Mutational analysis of a minibinder against a Planctomycetia carbonic anhydrase

The target is a carbonic anhydrase from Planctomycetia.

Target sequence: MIPSPPHAPLHNILLLSCMDLRLLDEIVAFMDLIGMTNRYDHVILAGAALGASYDGLPHWGQTFWDHIDIARDLHDIREVYILEHRQCGAYRKLLGLSFGDHDETEALAHAEVVSRLKSQIQVRHPDLGVRAFLMDLFGGVTELAI

Starting binder sequence: DDSDLTPEQQEALRAQQELEALYRRFAARRGGITEADEAEVKRKLRRIFRAYLPGMPKDPDDDN

Modelled complex:
Amino acid sequence: MIPSPPHAPLHNILLLSCMDLRLLDEIVAFMDLIGMTNRYDHVILAGAALGASYDGLPHWGQTFWDHIDIARDLHDIREVYILEHRQCGAYRKLLGLSFGDHDETEALAHAEVVSRLKSQIQVRHPDLGVRAFLMDLFGGVTELAI
Amino acid sequence: DDSDLTPEQQEALRAQQELEALYRRFAARRGGITEADEAEVKRKLRRIFRAYLPGMPKDPDDDN
Repeated sequence: MIPSPPHAPLHNILLLSCMDLRLLDEIVAFMDLIGMTNRYDHVILAGAALGASYDGLPHWGQTFWDHIDIARDLHDIREVYILEHRQCGAYRKLLGLSFGDHDETEALAHAEVVSRLKSQIQVRHPDLGVRAFLMDLFGGVTELAI
Repeated sequence: DDSDLTPEQQEALRAQQELEALYRRFAARRGGITEADEAEVKRKLRRIFRAYLPGMPKDPDDDN
């Protein structure tokens, strides 16, 4: 039996993920698998954490922050989940950065961007938890250490 | 093209070139990347990200 957080009330979360059309069904399947069916508000930005953080498009970041405020007010969210994915075109498009077959470097890049966003979330909302994940193109998911 | 870039963006371009050189070194090795390789990759990624993700606290690893 896996120990879990306190048998929580049905607290909700906000999910940030990428717009990539290859993975929308896999994202839903992952959230169902971890017991979060109908338990998350969903913000979708190209590049997920990168889209929320990129200074060339500050209105994307502001949209993310506004949605956190609304989700807290309406749904009492207690955590933000950041779901990154491999072979994300936003990294090439916004940063000129590609990883080829270098899966470890790719995971490090996503972890670094997510860690920066996590810090900003915690400054603005010190009481929100943050978890992050990396999905491959087959729907396999690992949790990122942040 | 460099003339239109901030100093941080110019540094990011250099870091991207260095990262591509690291990829060629990694391809010549069996197994995954080492802890020292990770540190090098993280330093170069941070130089890239600093140009495009401003407002972050100082990174204590910048001196390494």

Every structure and outcome described here came from computation, and none was measured in a laboratory.

The first trial, I33L, was predicted to strengthen binding. In a binder loop, leucine kept both the backbone hydrogen bond and the packing that isoleucine had made with target E104. Elsewhere, binder L19 gained contact with target T105, so moving the side chain's branch point may have let the binder settle differently. This variant became the working design.

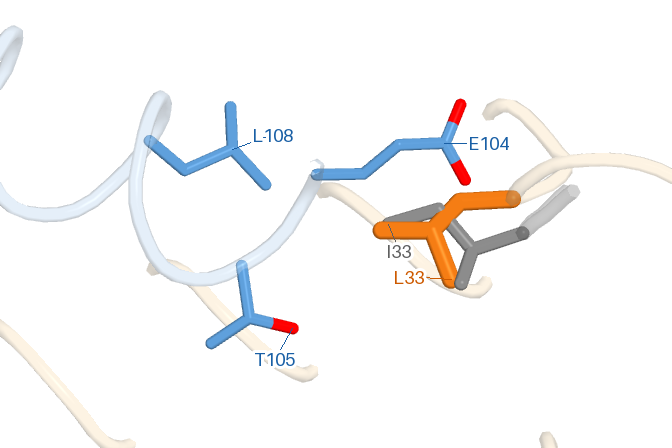
I33L near target E104, T105 and L108, with the old side chain gray, the new one orange and target residues blue. Throughout, dashed lines are the polar contacts of just the one model drawn; the text follows the consensus of the predictions, so the two can differ.

The second trial, R46A/L53E, was strongly disfavored by the calculation and was set aside. Binder R46, in the second helix, had formed a salt bridge with target E112, while the loop residue L53 had rested against target S53, V113 and R116. The variant could not be placed reliably. Losing an ion pair and charging a nonpolar contact could each have been costly.

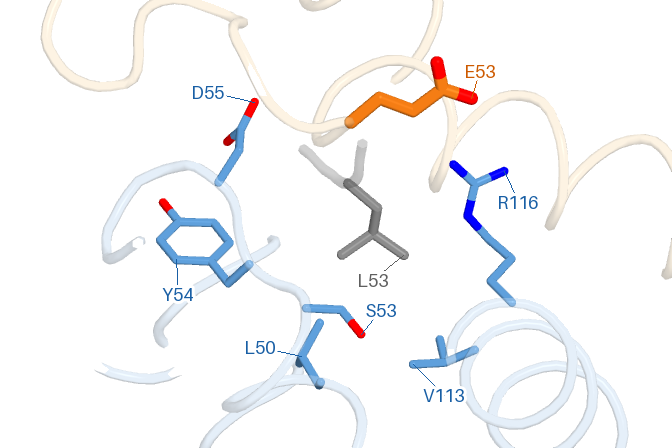
L53E, with the variant laid onto the earlier pose, near target S53, V113 and R116.

In the third trial, Y52H was expected to reduce affinity and was not kept. Like tyrosine, histidine at this second-helix position touched target Y54 and L95 and made a backbone-to-backbone hydrogen bond with target D55. Binder F49, however, lost contact with target Y91. The smaller, more polar ring perhaps covered this hydrophobic surface less well.

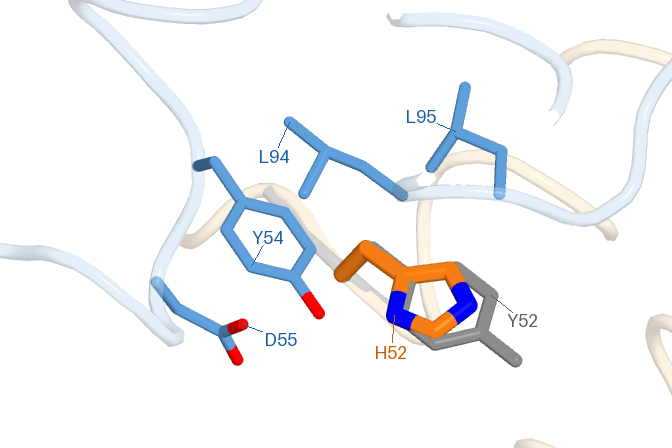
Y52H beside target Y54, D55, L94 and L95.

E38Y, the fourth trial, was inferior by the score, so glutamate stayed. Both side chains lay against target L108 from the binder's second helix. The aromatic ring found no additional partner, and the contacts did not explain the decline.

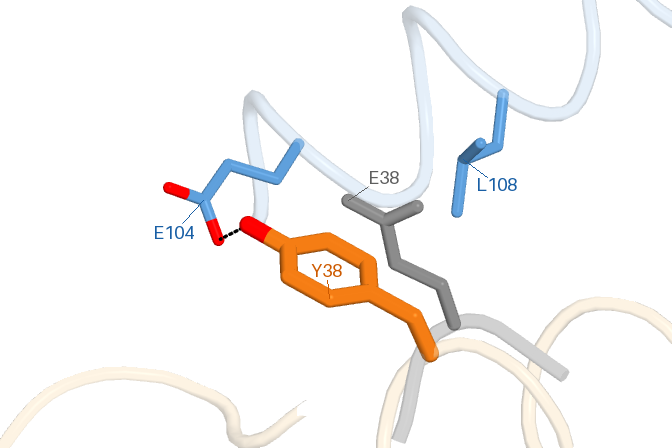
E38Y near target E104 and L108.

The fifth trial, Y52W, was predicted to weaken binding and was dropped. Tryptophan preserved the contacts with target Y54, D55 and L95, but binder L19 parted from target T105 and binder F49 from target Y91. With a smaller and a larger ring both falling short, tyrosine appeared to be the best fit of the three.

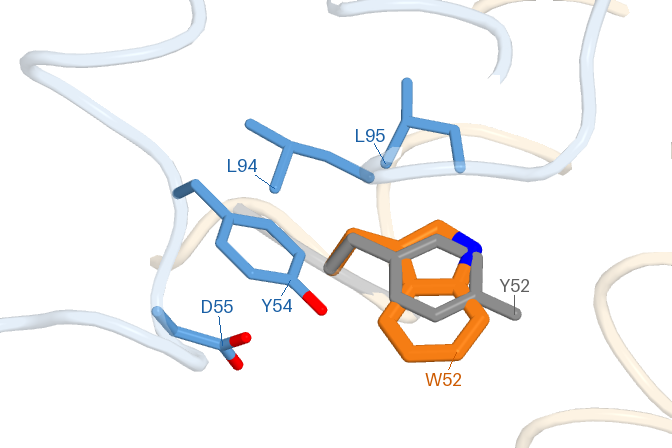
Y52W beside target Y54, D55, L94 and L95.

In the sixth trial, L19D was expected to reduce affinity sharply and was discarded. Binder L19, in the first helix, had leaned on target T105, and with aspartate there the model found no dependable arrangement of the complex. A short, charged side chain is costly to shield from water and was probably a poor substitute for leucine's nonpolar surface.

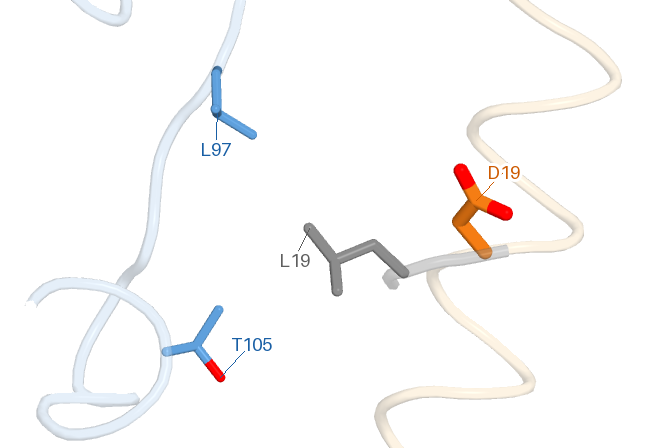
L19D, with the variant laid onto the earlier pose, near target L97 and T105.

The seventh trial, D62Y, left predicted binding essentially unchanged and was not adopted. Neither residue at this position in the binder's tail made lasting contact with the target, which was consistent with its indifference to so large a chemical change.

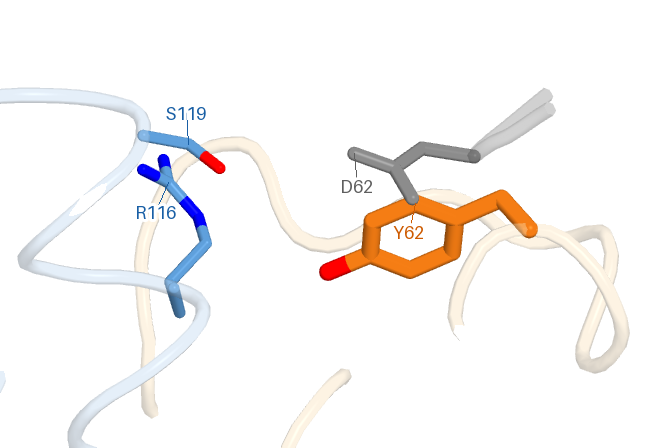
D62Y with target R116 and S119.

K42R/F49H, the eighth trial, was far inferior by the score and was abandoned. In the binder's second helix, K42 had only grazed target L108 and E112, whereas F49 had nestled among target Y91, L95, L97, A109, E112 and V113. The variant's placement was uncertain. A polar histidine in that largely hydrophobic pocket was the likelier cause, though neither mutation was tested alone.

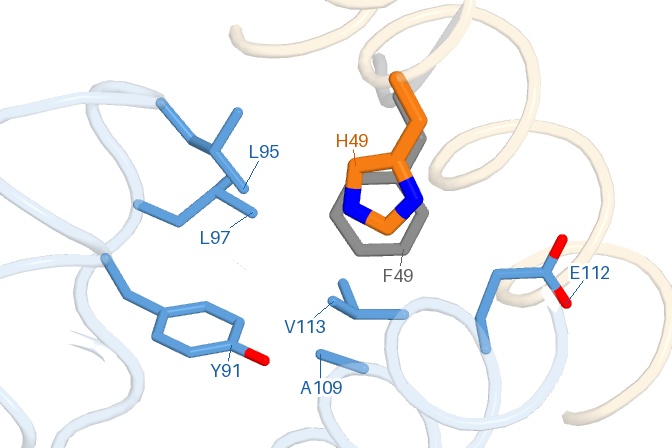
F49H among target Y91, L95, L97, A109, E112 and V113.

The calculation also strongly disfavored the ninth trial, L19H/L33N, and both leucines were retained. Binder L19 had touched target T105, and binder L33 had met target E104 through packing and a backbone hydrogen bond. No trustworthy complex emerged with polar residues at both positions. Lost nonpolar contact was a plausible reason, but it could not be assigned to either site.

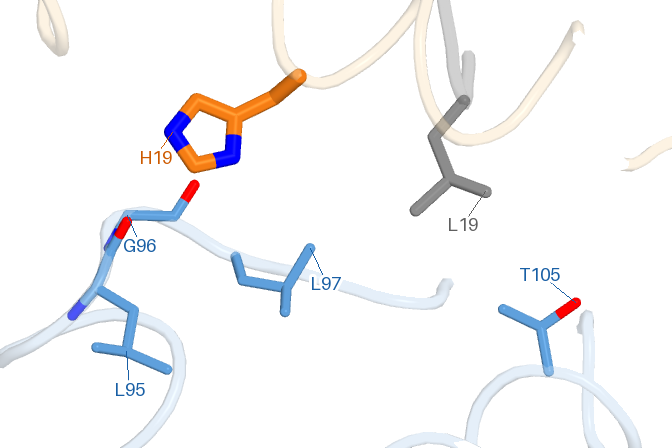
L19H, with the variant laid onto the earlier pose, near target L95, G96, L97 and T105.

In the tenth trial, E38K was expected to enhance affinity, and it entered the working design. Lysine lay against target L108 as glutamate had, and formed no new salt bridge. Its positive charge may have suited the acidic surroundings, including target E104. Since tyrosine had done worse here, merely removing the negative charge seemed insufficient.

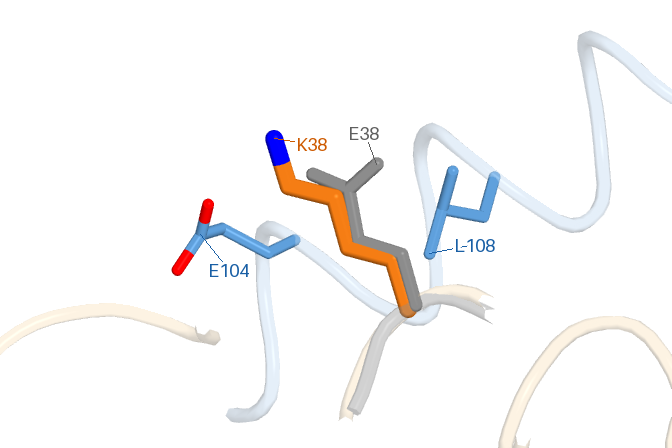
E38K near target E104 and L108.

The eleventh trial, Q16R/K42V, was favored by the calculation, and both mutations were carried forward. In the binder's first helix, Q16 had only skimmed target G96 and L97, whereas arginine lay against G96 and hydrogen-bonded to its backbone. Binder V42 kept lysine's contact with target L108 and added one with target E112. Either the longer hydrogen-bond donor or the compact nonpolar group could have supplied the gain.

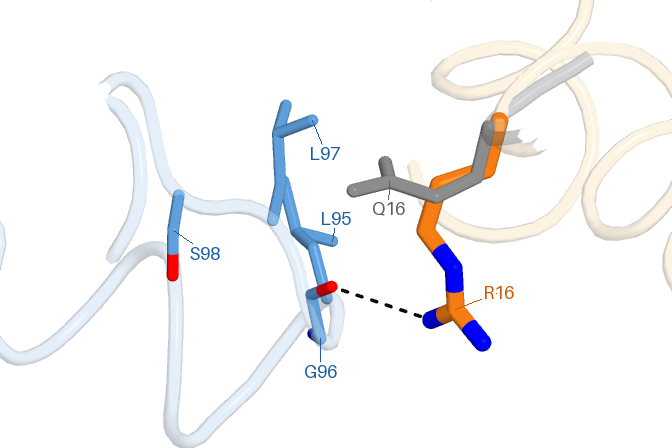
Q16R beside target L95, G96, L97 and S98.

G32N/F49V, the twelfth trial, was predicted to weaken binding greatly and was rejected. Binder G32, in a loop, had brushed target E104, and asparagine made no consistent contact. Valine at binder position 49 gave up the whole phenylalanine pocket and touched only target R116. Binder V42 lost target E112, and a new salt bridge between binder K38 and target E104 did not compensate. Valine was probably too small for the pocket, although replacing a flexible glycine might also have mattered.

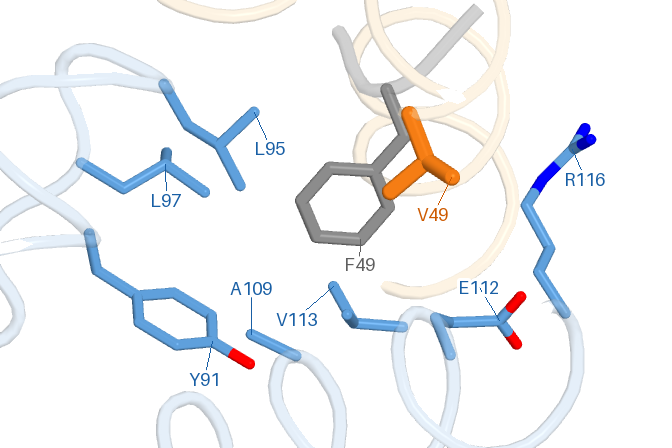
F49V with target Y91, L95, L97, A109, E112, V113 and R116.

In the thirteenth trial, K38R was about level by the score, and lysine remained. Arginine kept the contact with target L108 and added a salt bridge to target E104. Exposed ion pairs often give little net benefit because water competes for both partners. Positive charge seemed to matter more here than this particular bond.

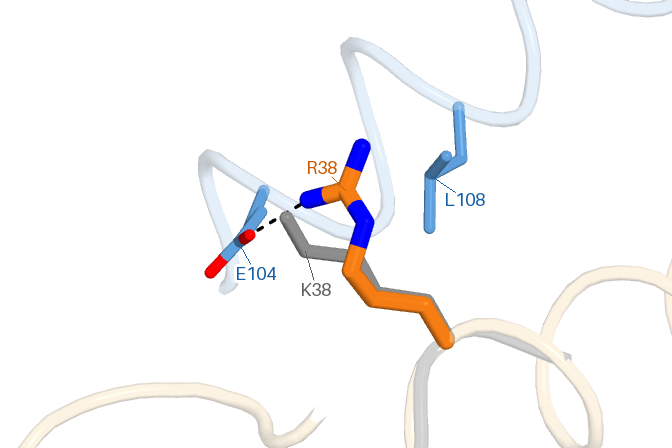
K38R near target E104 and L108.

The fourteenth trial, L19M/L53K, was heavily disfavored by the calculation and was not retained. Binder M19 pressed against target L97, which leucine had only brushed. Binder K53, however, lost leucine's contacts with target S53, V113 and R116 and scarcely reached target Y54. The binder shifted, gaining contacts with target L94, L95 and F99 while its V42 and L45 left target L108. Lysine may have been unwelcome beside a valine and an arginine, but methionine's share was unknown.

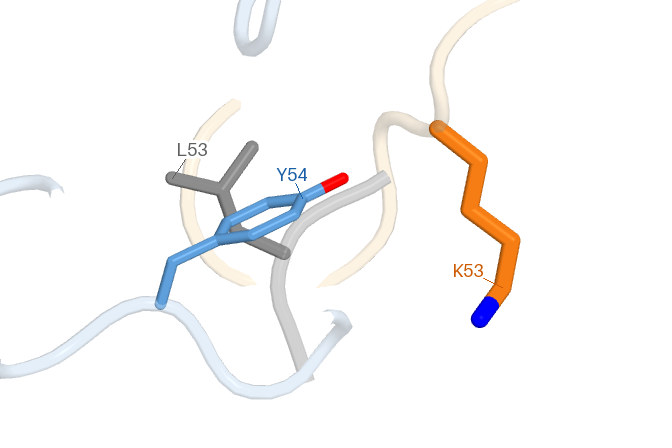
L53K near target Y54, with the old binder laid onto the new pose.

For the fifteenth trial, L53D/P57E, affinity was expected to fall steeply, and the working design stood. Binder D53 left the leucine site for target Y54 and hydrogen-bonded to the backbone of target D55, bringing two negative charges close together. Neither proline nor glutamate at binder loop position 57 held a target contact. New backbone hydrogen bonds formed nearby, but binder R46 lost its packing against target E112. Charge at position 53 again looked unsuitable, though it had always come with a second mutation.

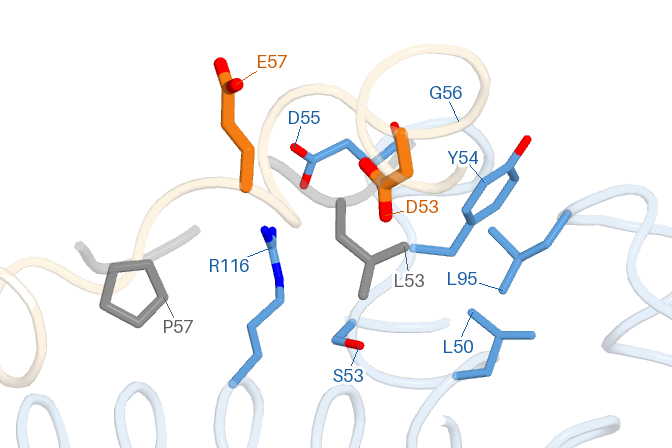
L53D/P57E with target residues including S53, Y54, D55 and R116.

L19Y/P57E, the sixteenth trial, was markedly inferior by the score and was also set aside. Binder Y19 made fuller contact with target L97 and T105 than leucine had, while E57 again found no partner. Binder Y23 moved toward target F99, binder Y23 and V41 both left target T105, and binder L45 left target L108. The bulky ring may have displaced its neighbors, or the loss of proline may have loosened the loop.

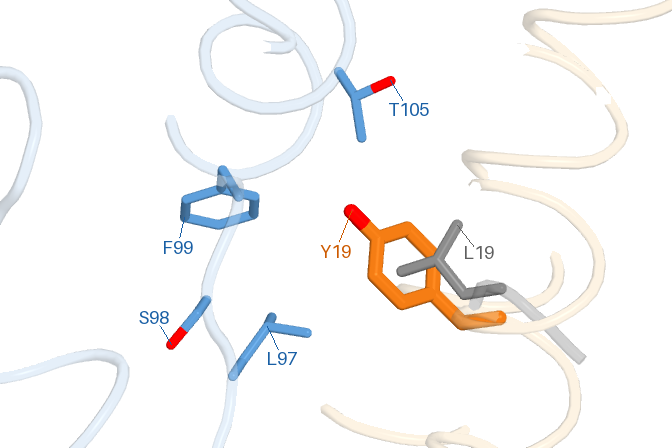
L19Y beside target L97, S98, F99 and T105.

The seventeenth trial, Y23M/P54R, was predicted to strengthen binding and became the working design. In the binder's first helix, methionine gave up tyrosine's hydrogen bond to the backbone of target S98, kept target H102 and T105, and added target F99. In the loop, binder P54 had touched target D55 and made a backbone hydrogen bond to target R116. Arginine kept D55, hydrogen-bonded to the backbones of target A52 and Y54, and used its own backbone to bond with target S53 and Q120. Unlike proline, arginine offers hydrogen-bond donors in both side chain and backbone, which may have helped, but the two mutations were not separated.

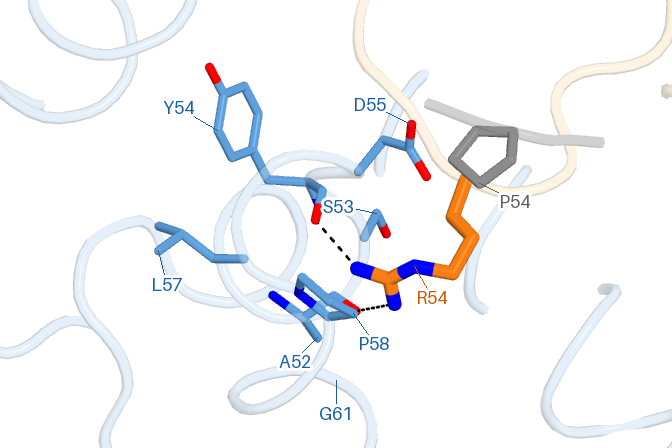
P54R with target residues including A52, S53, Y54 and D55.

This last design was the best overall. It carried Q16R/Y23M/I33L/E38K/K42V/P54R, had a confidently modelled interface, and was far superior by the score to the starting binder.

Final binder sequence: DDSDLTPEQQEALRARQELEALMRRFAARRGGLTEADKAEVVRKLRRIFRAYLRGMPKDPDDDN

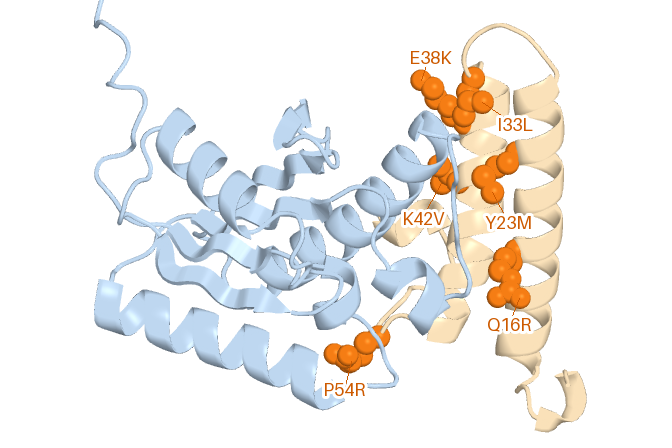
The final complex, with the target pale blue, the binder pale orange and side chains that differ from the start as orange spheres.

For this target, the predictions favored a hydrophobic center on the binder: phenylalanine at 49 among target L95, A109 and V113, tyrosine at 52 against target Y54 and L95, and leucine at 53 against target S53 and V113. Binder V41 and L45 covered target L108, and binder R46 paired with target E112, though their individual contributions were not isolated. Around this center, the calculation preferred leucine at binder positions 19 and 33 and a positive residue at 38, near target E104. Binder R16 with V42, and M23 with R54, were favored as pairs, combining nonpolar packing with arginines that reached the target's loops.

The predictions argued against aspartate at binder position 19, tyrosine at 38, and histidine or tryptophan at 52. They also disfavored every variant with a small or polar residue at 49, a charge at 53 or glutamate at 57, although each of these carried a second mutation. Extra salt bridges and hydrogen bonds did not make up for disturbed hydrophobic packing in the models.